Side-chain replacements in a minibinder against a bacterial acid protease

The target, a bacterial acid protease or possibly one domain of it: MTLRKLLESQDFKRIGLKKLLSGHYALVLKLNGKPASFILDTGASASCIGFERIDRFGLIATNTDMKATGAGASMLETHLAHDVRLELTNTLATTNDMVLFDLSHVNGALKEVGENEVDGILGGEILKHFRSVIDYGRNALYVKKSS

The starting binder, 66 residues long: GLSEEEALRELEEFFEEYAEFFSEEEREEYIEEMKEMIKKGGYDPVRFFLSIIGKILGILYRRKRQ

Folding the sequences together gives this model.
């Protein structure tokens, strides 16, 4: 019995991963109904959407920077996007508040190696929510409906 | 890839934007790590920034839930 057959028999759905030229893995999902590219990052305990993507995906954002104390050289604003719908498959979706983050440095680095920009980072909280299993050798992410 | 000067500029811009999340000592440690990787010819800015971003996201996520 293959790993794929075992997991699919347990109601896991398979999502194909793309290995980027940077060596990272990305997937395409729907963000508020539109296709979006996310980097899969198990090293991040939380997910985010690029700050520049508010208009493209119709995000409803609120300033969540609880410390209005700017160090004079830095004005950090952390935005929270509300009620963001992520559809990982036709049948598996979640609605969450999600962190907005400036991904310009990541996207700049991706462009340097000839990759397209990404729209977000898919991190541990969403991966855990979907009981995720990652098969790096087969370029696959398996996700299951959270009970 | 990136020259050391370009990589340092990008990293310093990032730290200015997210300064509250890192001590001066931590920022210096990241700068030295980047320089070491460049000397060895193994600097991967995507991996490097994702690592730093992952720390910030964890902090922000905990704040969101409080």
């Amino acid at each position: 019995m293959t790993l794929r057959k075992l997991l699919e028999s347990q109601d896991f759905k398979r999502i194909g991963l793309k290995k980027l030229l940077s060596g990272h893995y990305a997937l395409v999902l729907k963000l508020n109904g539109k296709p979006a590219s996310f980097i899969l990052d198990t090293g991040a305990s939380a997910s985010c959407i690029g700050f520049e993507r508010i208009d493209r995906f119709g995000l409803i954002a609120t300033n969540t920077d609880m410390k209005a104390t700017g160090a004079g050289a830095s004005m950090l604003e952390t935005h929270l996007a509300h009620d963001v719908r992520l559809e990982l498959t036709n049948t598996l979706a979640t609605t969450n508040d999600m962190v907005l983050f400036d991904l310009s440095h990541v996207n700049g680095a991706l462009k340097e190696v000839g990759e397209n920009e990404v729209d977000g980072i898919l991190g541990g909280e969403i991966l855990k929510h979907f009981r995720s299993v990652i098969d790096y050798g087969r370029n696959a992410l398996y996700v299951k409906k959270s009970s | 890839g990136l020259s050391e000067e370009e990589a340092l500029r990008e990293l310093e811009e990032f730290f200015e934007e997210y300064a509250e999340f890192f001590s001066e000592e931590e920022r210096e440690e990241y700068i030295e790590e980047m320089k070491e990787m460049i000397k060895k010819g193994g600097y991967d800015p995507v991996r490097f920034f994702l690592s730093i971003i992952g720390k910030i996201l964890g902090i922000l996520y905990r704040r969101k839930r409080q």

The site on the target combined strand residues (His24, Ile39, Cys48, Val99, Phe101, Ile121), a helix bearing His105, Val106 and Ala109, and loops around Ser45, Leu76 and Asp102. The binder met it with its first helix, which included residues 10 to 21, and its third, which included 45 to 64. All structures and effects on binding described here were computed, and none was tested experimentally.

The first candidate changed the binder's Glu10 to Ile, Phe49 to Ala, Leu50 to Gly and Lys64 to Leu. Glu10 and Phe49 had rested on the target's His105, Leu50 on His24, Ile39, Val106 and Ile121, and Lys64 on Asp97. Predicted affinity worsened greatly, and the binder could not be placed reliably. Stripping two large hydrophobic side chains from the third helix was a plausible cause.

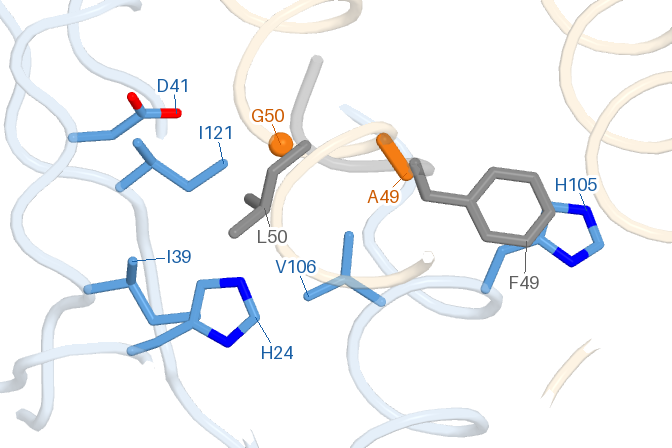
Leu50 to Gly and Phe49 to Ala near the target's His24, Ile39, His105 and Val106, with old side chains gray, new ones orange and target residues blue. Dashes in these pictures mark polar contacts in a single prediction; the text goes by what most predictions agree on, which may be fewer bonds.

Next came Phe14 to Val, Glu16 to Lys, Ile53 to Leu and Leu57 to Ile. Phe14, Ile53 and Leu57 had all touched the target's Phe101, while Glu16 had no steady partner. The set was predicted to disfavor complex formation. Leu53 added the target's Ile121, but Val14 no longer reached Phe101 and Ile57 lost Val99, suggesting that shape mattered as well as hydrophobicity.

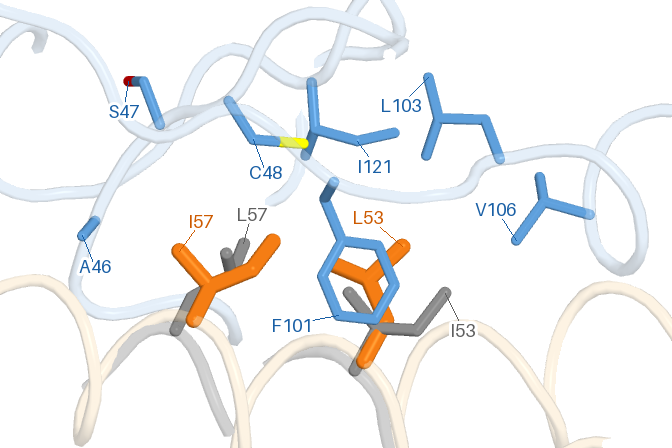
Leu57 to Ile and Ile53 to Leu beside the target's Cys48, Phe101 and Ile121.

Pro45 to Leu altered a third-helix residue that had lain against the target's Ala109. The variant's computed affinity decreased sharply. The binder adopted a different pose, with Leu45 on the target's Cys48. Proline's compact ring and constrained backbone may have helped seat this end of the helix.

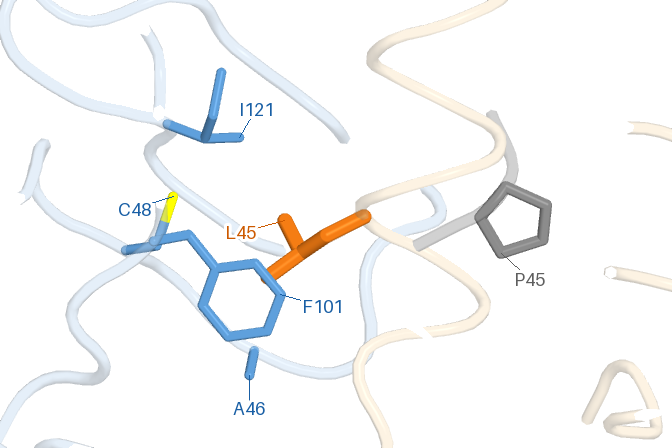
Pro45 to Leu in superimposed binders, with the target's Ala46, Cys48, Phe101 and Ile121.

Another candidate combined Leu2 to Gly, Ile53 to Lys, Leu57 to Gln and Lys64 to Gly. Leu2 had no steady partner, Ile53 and Leu57 had shared the target's Phe101, and Lys64 had hydrogen-bonded to the backbone of Asp97. Modeled affinity was much worse, with no dependable pose. Charged and polar groups at 53 and 57 probably suited that nonpolar surface poorly.

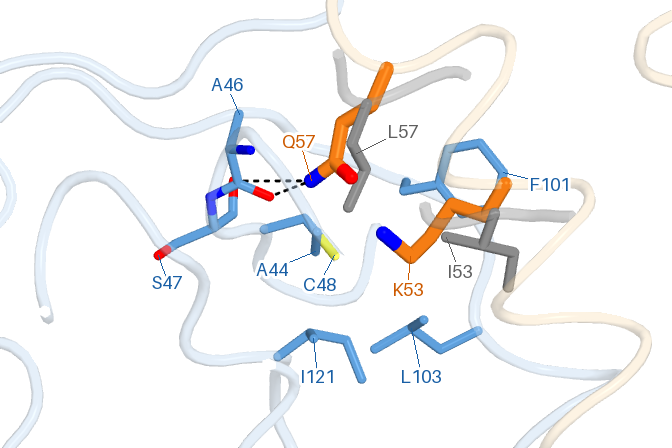
Leu57 to Gln and Ile53 to Lys near the target's Ala46, Cys48 and Phe101.

Glu13 to Lys, Pro45 to Ile, Arg63 to Asn and Lys64 to Ser were tried together. Glu13 and Arg63 had only grazed the target's His105 and Lys67, while Pro45 had met Ala109 and Lys64 had met Asp97. The prediction strongly disfavored complex formation, and no clear pose emerged. Losing the proline was again suspect, though it was one change among four.

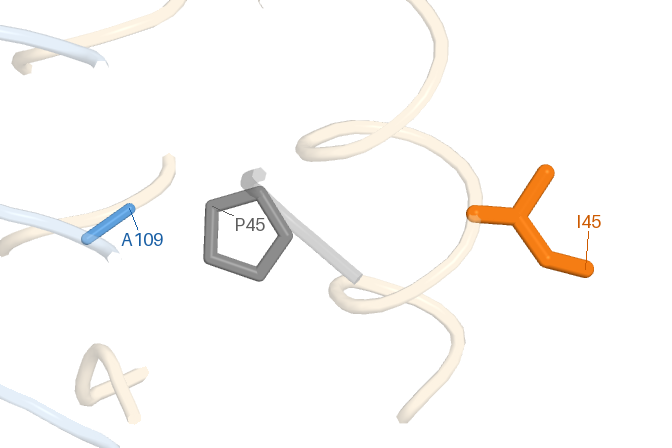
Pro45 to Ile, overlaid on the earlier pose beside the target's Ala109.

The next set was Phe14 to Gln, Glu16 to Leu, Gly58 to Ser and Lys64 to Ile. Phe14 had contacted the target's Phe101 and His105, Glu16 nothing consistently, Gly58 just the edge of Ser45, and Lys64 Asp97. This variant's predicted affinity decreased. Ser58 made hydrogen bonds to Ser45, and Ile64 moved to the target's Met66, but Gln14 lost Phe101 and the binder's Tyr18 lost its bond to Asp102. Those losses may have outweighed the gains.

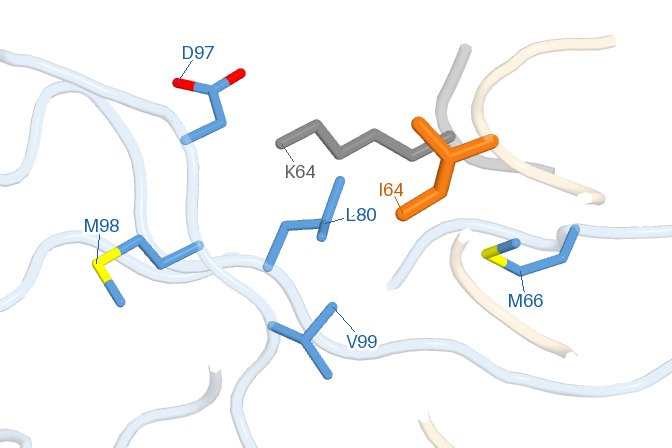
Lys64 to Ile among the target's Met66, Leu80, Asp97 and Val99.

Tyr18 to Phe came with Val46 to Glu, Leu60 to Ser and Arg63 to Ile. On the target, Tyr18 had touched Phe101 and bonded to the Asp102 backbone, Val46 had sat among Ser22, His24, Ala109 and Leu110, Leu60 had covered Thr78 and Val99, and Arg63 had brushed Lys67. Computed affinity worsened severely, and the placement was uncertain. Burying a carboxylate at 46 could have been costly, as could the lost hydroxyl at 18 or bulk at 60.

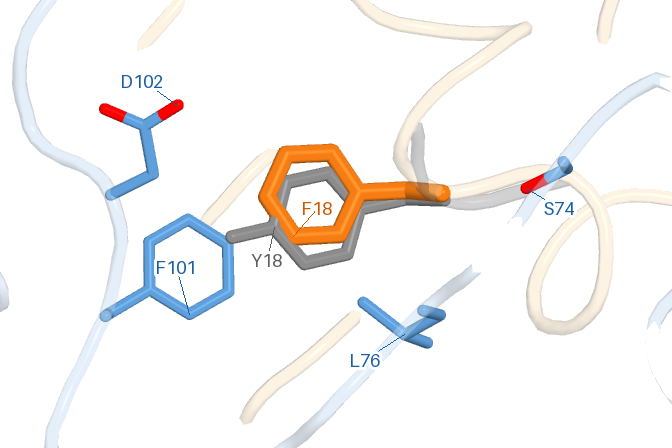
Tyr18 to Phe, overlaid on the earlier pose near the target's Leu76, Phe101 and Asp102.

Phe21 to Asp exchanged a first-helix ring that had leaned on the target's Leu76. The replacement likely disfavored complex formation. Asp21 still touched Leu76 and hydrogen-bonded to the target's Ser74 and the backbone of Met75 and Leu76. Apparently these bonds did not repay the loss of the ring and the cost of taking a charge out of water.

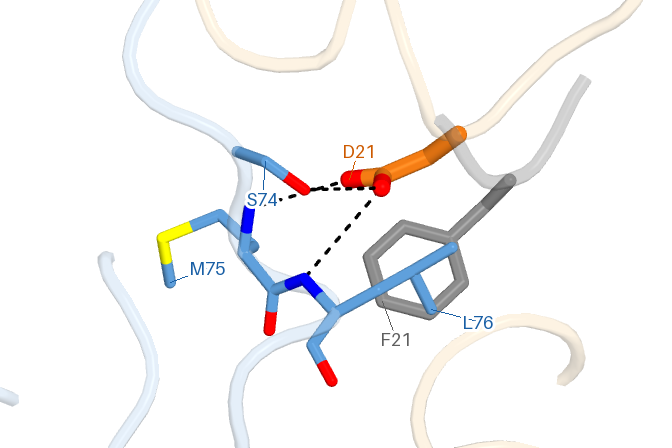
Phe21 to Asp beside the target's Ser74, Met75 and Leu76.

Gly58 to Asn put a side chain where the third helix had scarcely met the target's Ser45. The variant's predicted affinity increased, and it became the running best. Asn58 hydrogen-bonded to Ser45 and to the backbone of both Gly43 and Ser45, and the binder's Tyr61 also settled against Ser45. A neutral amide seemed well matched to this loop's polar groups, enough to offset Leu57 losing the target's Val99 and Lys64 losing its bond to Asp97.

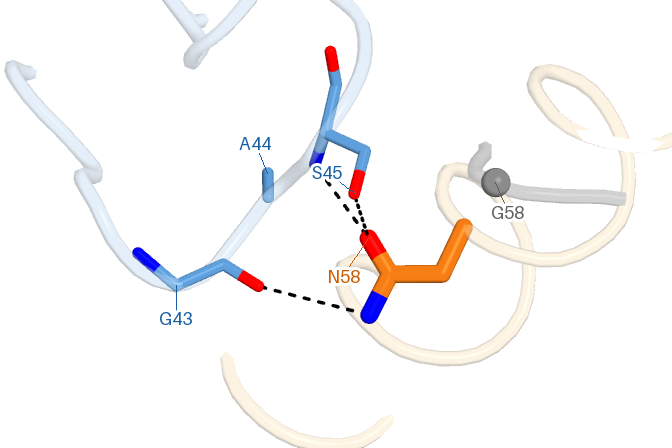
Gly58 to Asn at the target's Gly43, Ala44 and Ser45.

With Asn58 in place, Pro45 to Leu was tried again at the contact with the target's Ala109. Modeled affinity worsened drastically. This time no convincing pose was found, reinforcing the inference that the proline helped position the binder.

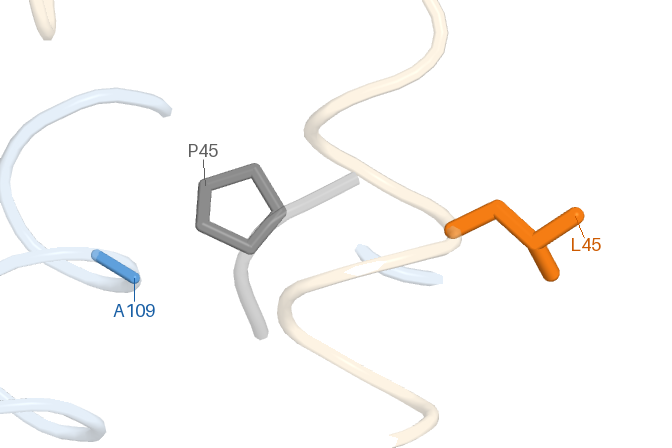
Pro45 to Leu, overlaid on the earlier pose beside the target's Ala109.

Then came Ala19 to Pro, Leu50 to Ile, Tyr61 to Arg and Lys64 to Arg. Ala19 had no regular partner, Leu50 had occupied the target's His24 and Ile39 pocket, Tyr61 had lain on Ser45 and Ala46, and Lys64 by now only skimmed Asp97. The set likely left complex formation about unaffected and was not kept. Ile50 traded the target's Ile121 for Asp41, which Ile53 may have offset by picking up Ile121. Arg61 held Ser45, while Pro19 and Arg64 made no lasting contacts.

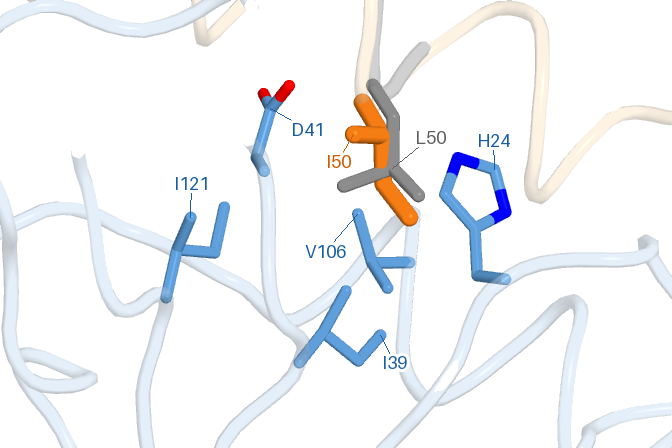
Leu50 to Ile among the target's His24, Ile39, Asp41, Val106 and Ile121.

The following candidate carried Glu17 to Arg, Phe49 to Trp, Ser51 to His and Lys64 to Arg. Glu17 had sat near the target's similarly charged Asp102, Phe49 had met His105, Ser51 had no steady partner, and Lys64 had skimmed Asp97. Its predicted affinity increased, and all four replacements joined Asn58 in the running best. Arg17 formed a salt bridge with Asp102, Trp49 covered both His105 and Val106, and Arg64 reached the target's Leu80. His51 stayed clear of the target, and Tyr18 lost its contacts with Leu76 and Asp102. Turning repulsion into attraction and enlarging the ring were both plausible contributors, but neither was isolated.

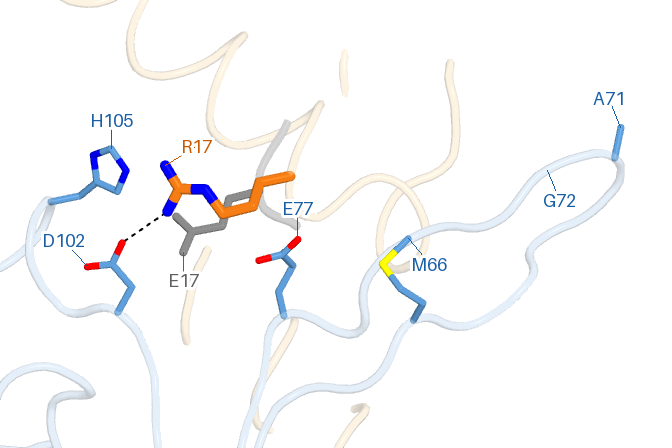
Glu17 to Arg near the target's Asp102 and His105.

On that background came Glu10 to Arg, Tyr18 to Leu, Leu57 to Ala and Leu60 to Phe, whose original side chains had touched the target's His105, Phe101, Cys48 and Thr78, respectively. Computed affinity was far worse. The pose shifted, Arg10 left His105, Leu18 moved to Leu76, and Ala57 hardly reached Ala46. Phe60 gained Phe101, but the Arg17 salt bridge and the Asn58 bond to the Ser45 side chain disappeared. Redistributing bulk probably unseated the helices.

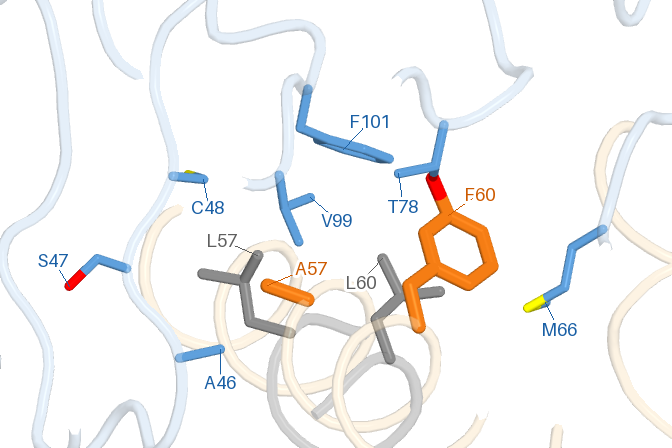
Leu60 to Phe and Leu57 to Ala near the target's Cys48, Thr78 and Phe101.

Glu10 to Ile, Tyr18 to Asn, Trp49 to Phe and Leu50 to Ala followed. Glu10 and Trp49 had shared the target's His105, Tyr18 had met Phe101, and Leu50 had filled the pocket by His24 and Ile39. The combination was predicted to disfavor complex formation heavily. Ile10, Asn18 and Ala50 made only glancing contacts, Phe49 did not reach the target's Val106, and Phe14 lost Phe101. The smaller side chains presumably left the interface underfilled.

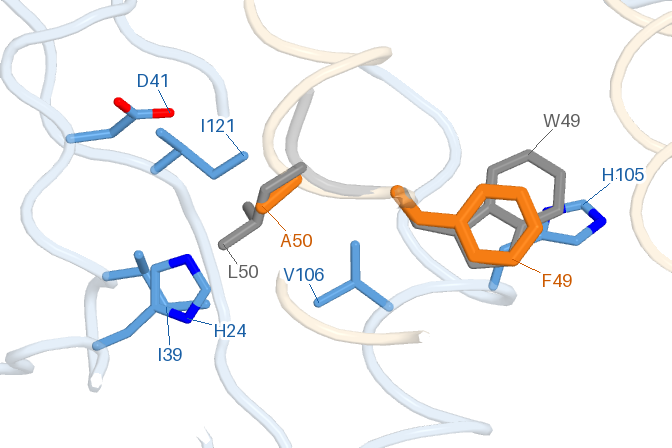
Leu50 to Ala and Trp49 to Phe near the target's His24, Ile39, His105 and Val106.

Trp49 to Ser, made alone, removed the ring lying over the target's His105 and Val106. The variant's predicted affinity decreased steeply. Ser49 hydrogen-bonded to His105 and still touched Val106, but the binder's Glu10 lost His105 and Phe14 lost Phe101. A large aromatic here seemed to support neighboring contacts in a way one hydrogen bond could not.

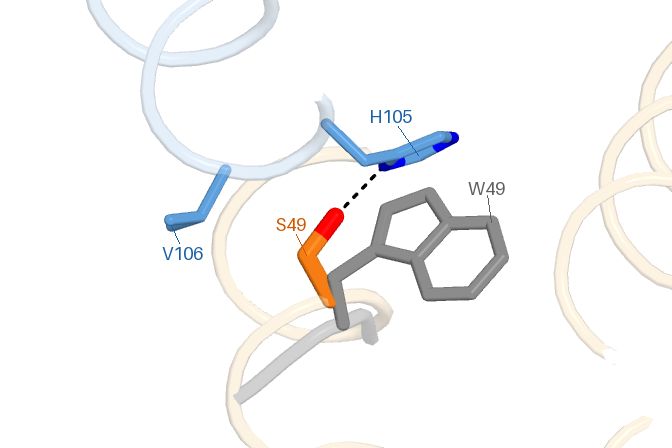
Trp49 to Ser beside the target's His105 and Val106.

A further candidate had Leu2 to Phe, Glu10 to Phe, Tyr18 to Gln and Leu50 to Arg. Leu2 had grazed the target's Glu112, Glu10 had met His105, Tyr18 had met Phe101, and Leu50 had sat in its pocket. Modeled affinity worsened greatly, with no trustworthy pose. A long, charged arginine was probably hard to fit among the target's Ile39, Val106 and Ile121, although the other replacements may have contributed.

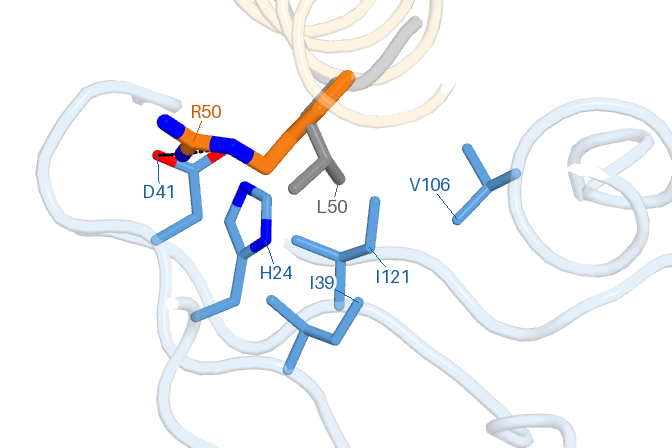
Leu50 to Arg among the target's His24, Ile39, Asp41, Val106 and Ile121.

Glu10 to Gln neutralized a first-helix side chain resting on the target's His105. It likely left complex formation essentially unchanged and was not carried forward. Gln10 kept that contact, and Tyr18 regained the target's Leu76, so the charge at 10 appeared dispensable.

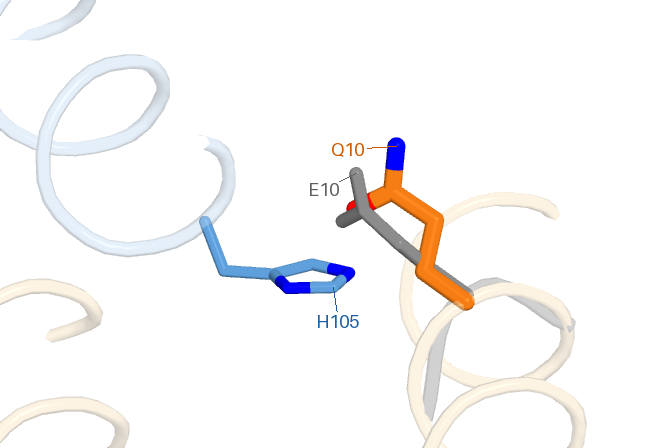
Glu10 to Gln beside the target's His105.

The best design overall carried Glu17 to Arg, Phe49 to Trp, Ser51 to His, Gly58 to Asn and Lys64 to Arg. It was predicted to bind better than the starting design, through a confidently modeled interface.

Its sequence: GLSEEEALRELEEFFERYAEFFSEEEREEYIEEMKEMIKKGGYDPVRFWLHIIGKILNILYRRRRQ

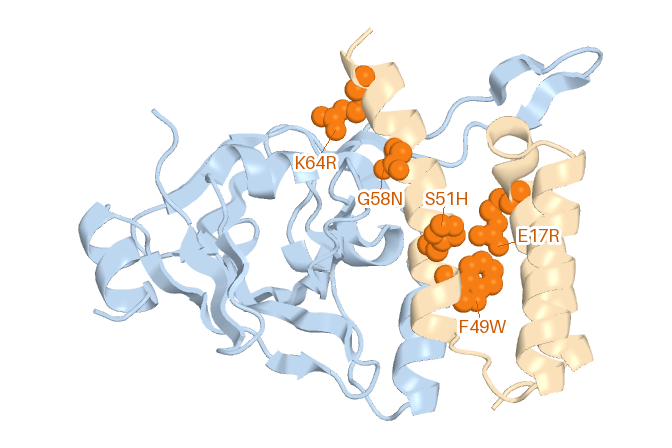
The final complex, with the target pale blue, the binder pale orange and side chains that differ from the start as orange spheres.

For this target, the predictions favored a well-filled hydrophobic face on the binder's third helix. Single replacements supported proline at 45 against the target's Ala109 and a large aromatic at 49 over His105 and Val106. Evidence from combined replacements pointed to valine at 46 by Leu110, leucine or isoleucine at 50 by His24 and Ile39, and hydrophobic side chains at 53, 56, 57 and 60 along Phe101, Cys48 and Thr78, though 56 was never varied. On the first helix, the better models kept aromatics at 14 and 18 against Phe101, and phenylalanine was preferred to aspartate at 21.

Polar groups were favored where they had a matching partner: asparagine at 58 for the target's Ser45 loop, which was the one gain traced to a single replacement, and probably arginine at 17 for Asp102. Position 10 accepted either glutamate or glutamine. The predictions argued against replacing the proline with a larger aliphatic residue, shrinking or charging the hydrophobic face, and giving up an aromatic ring for hydrogen bonds.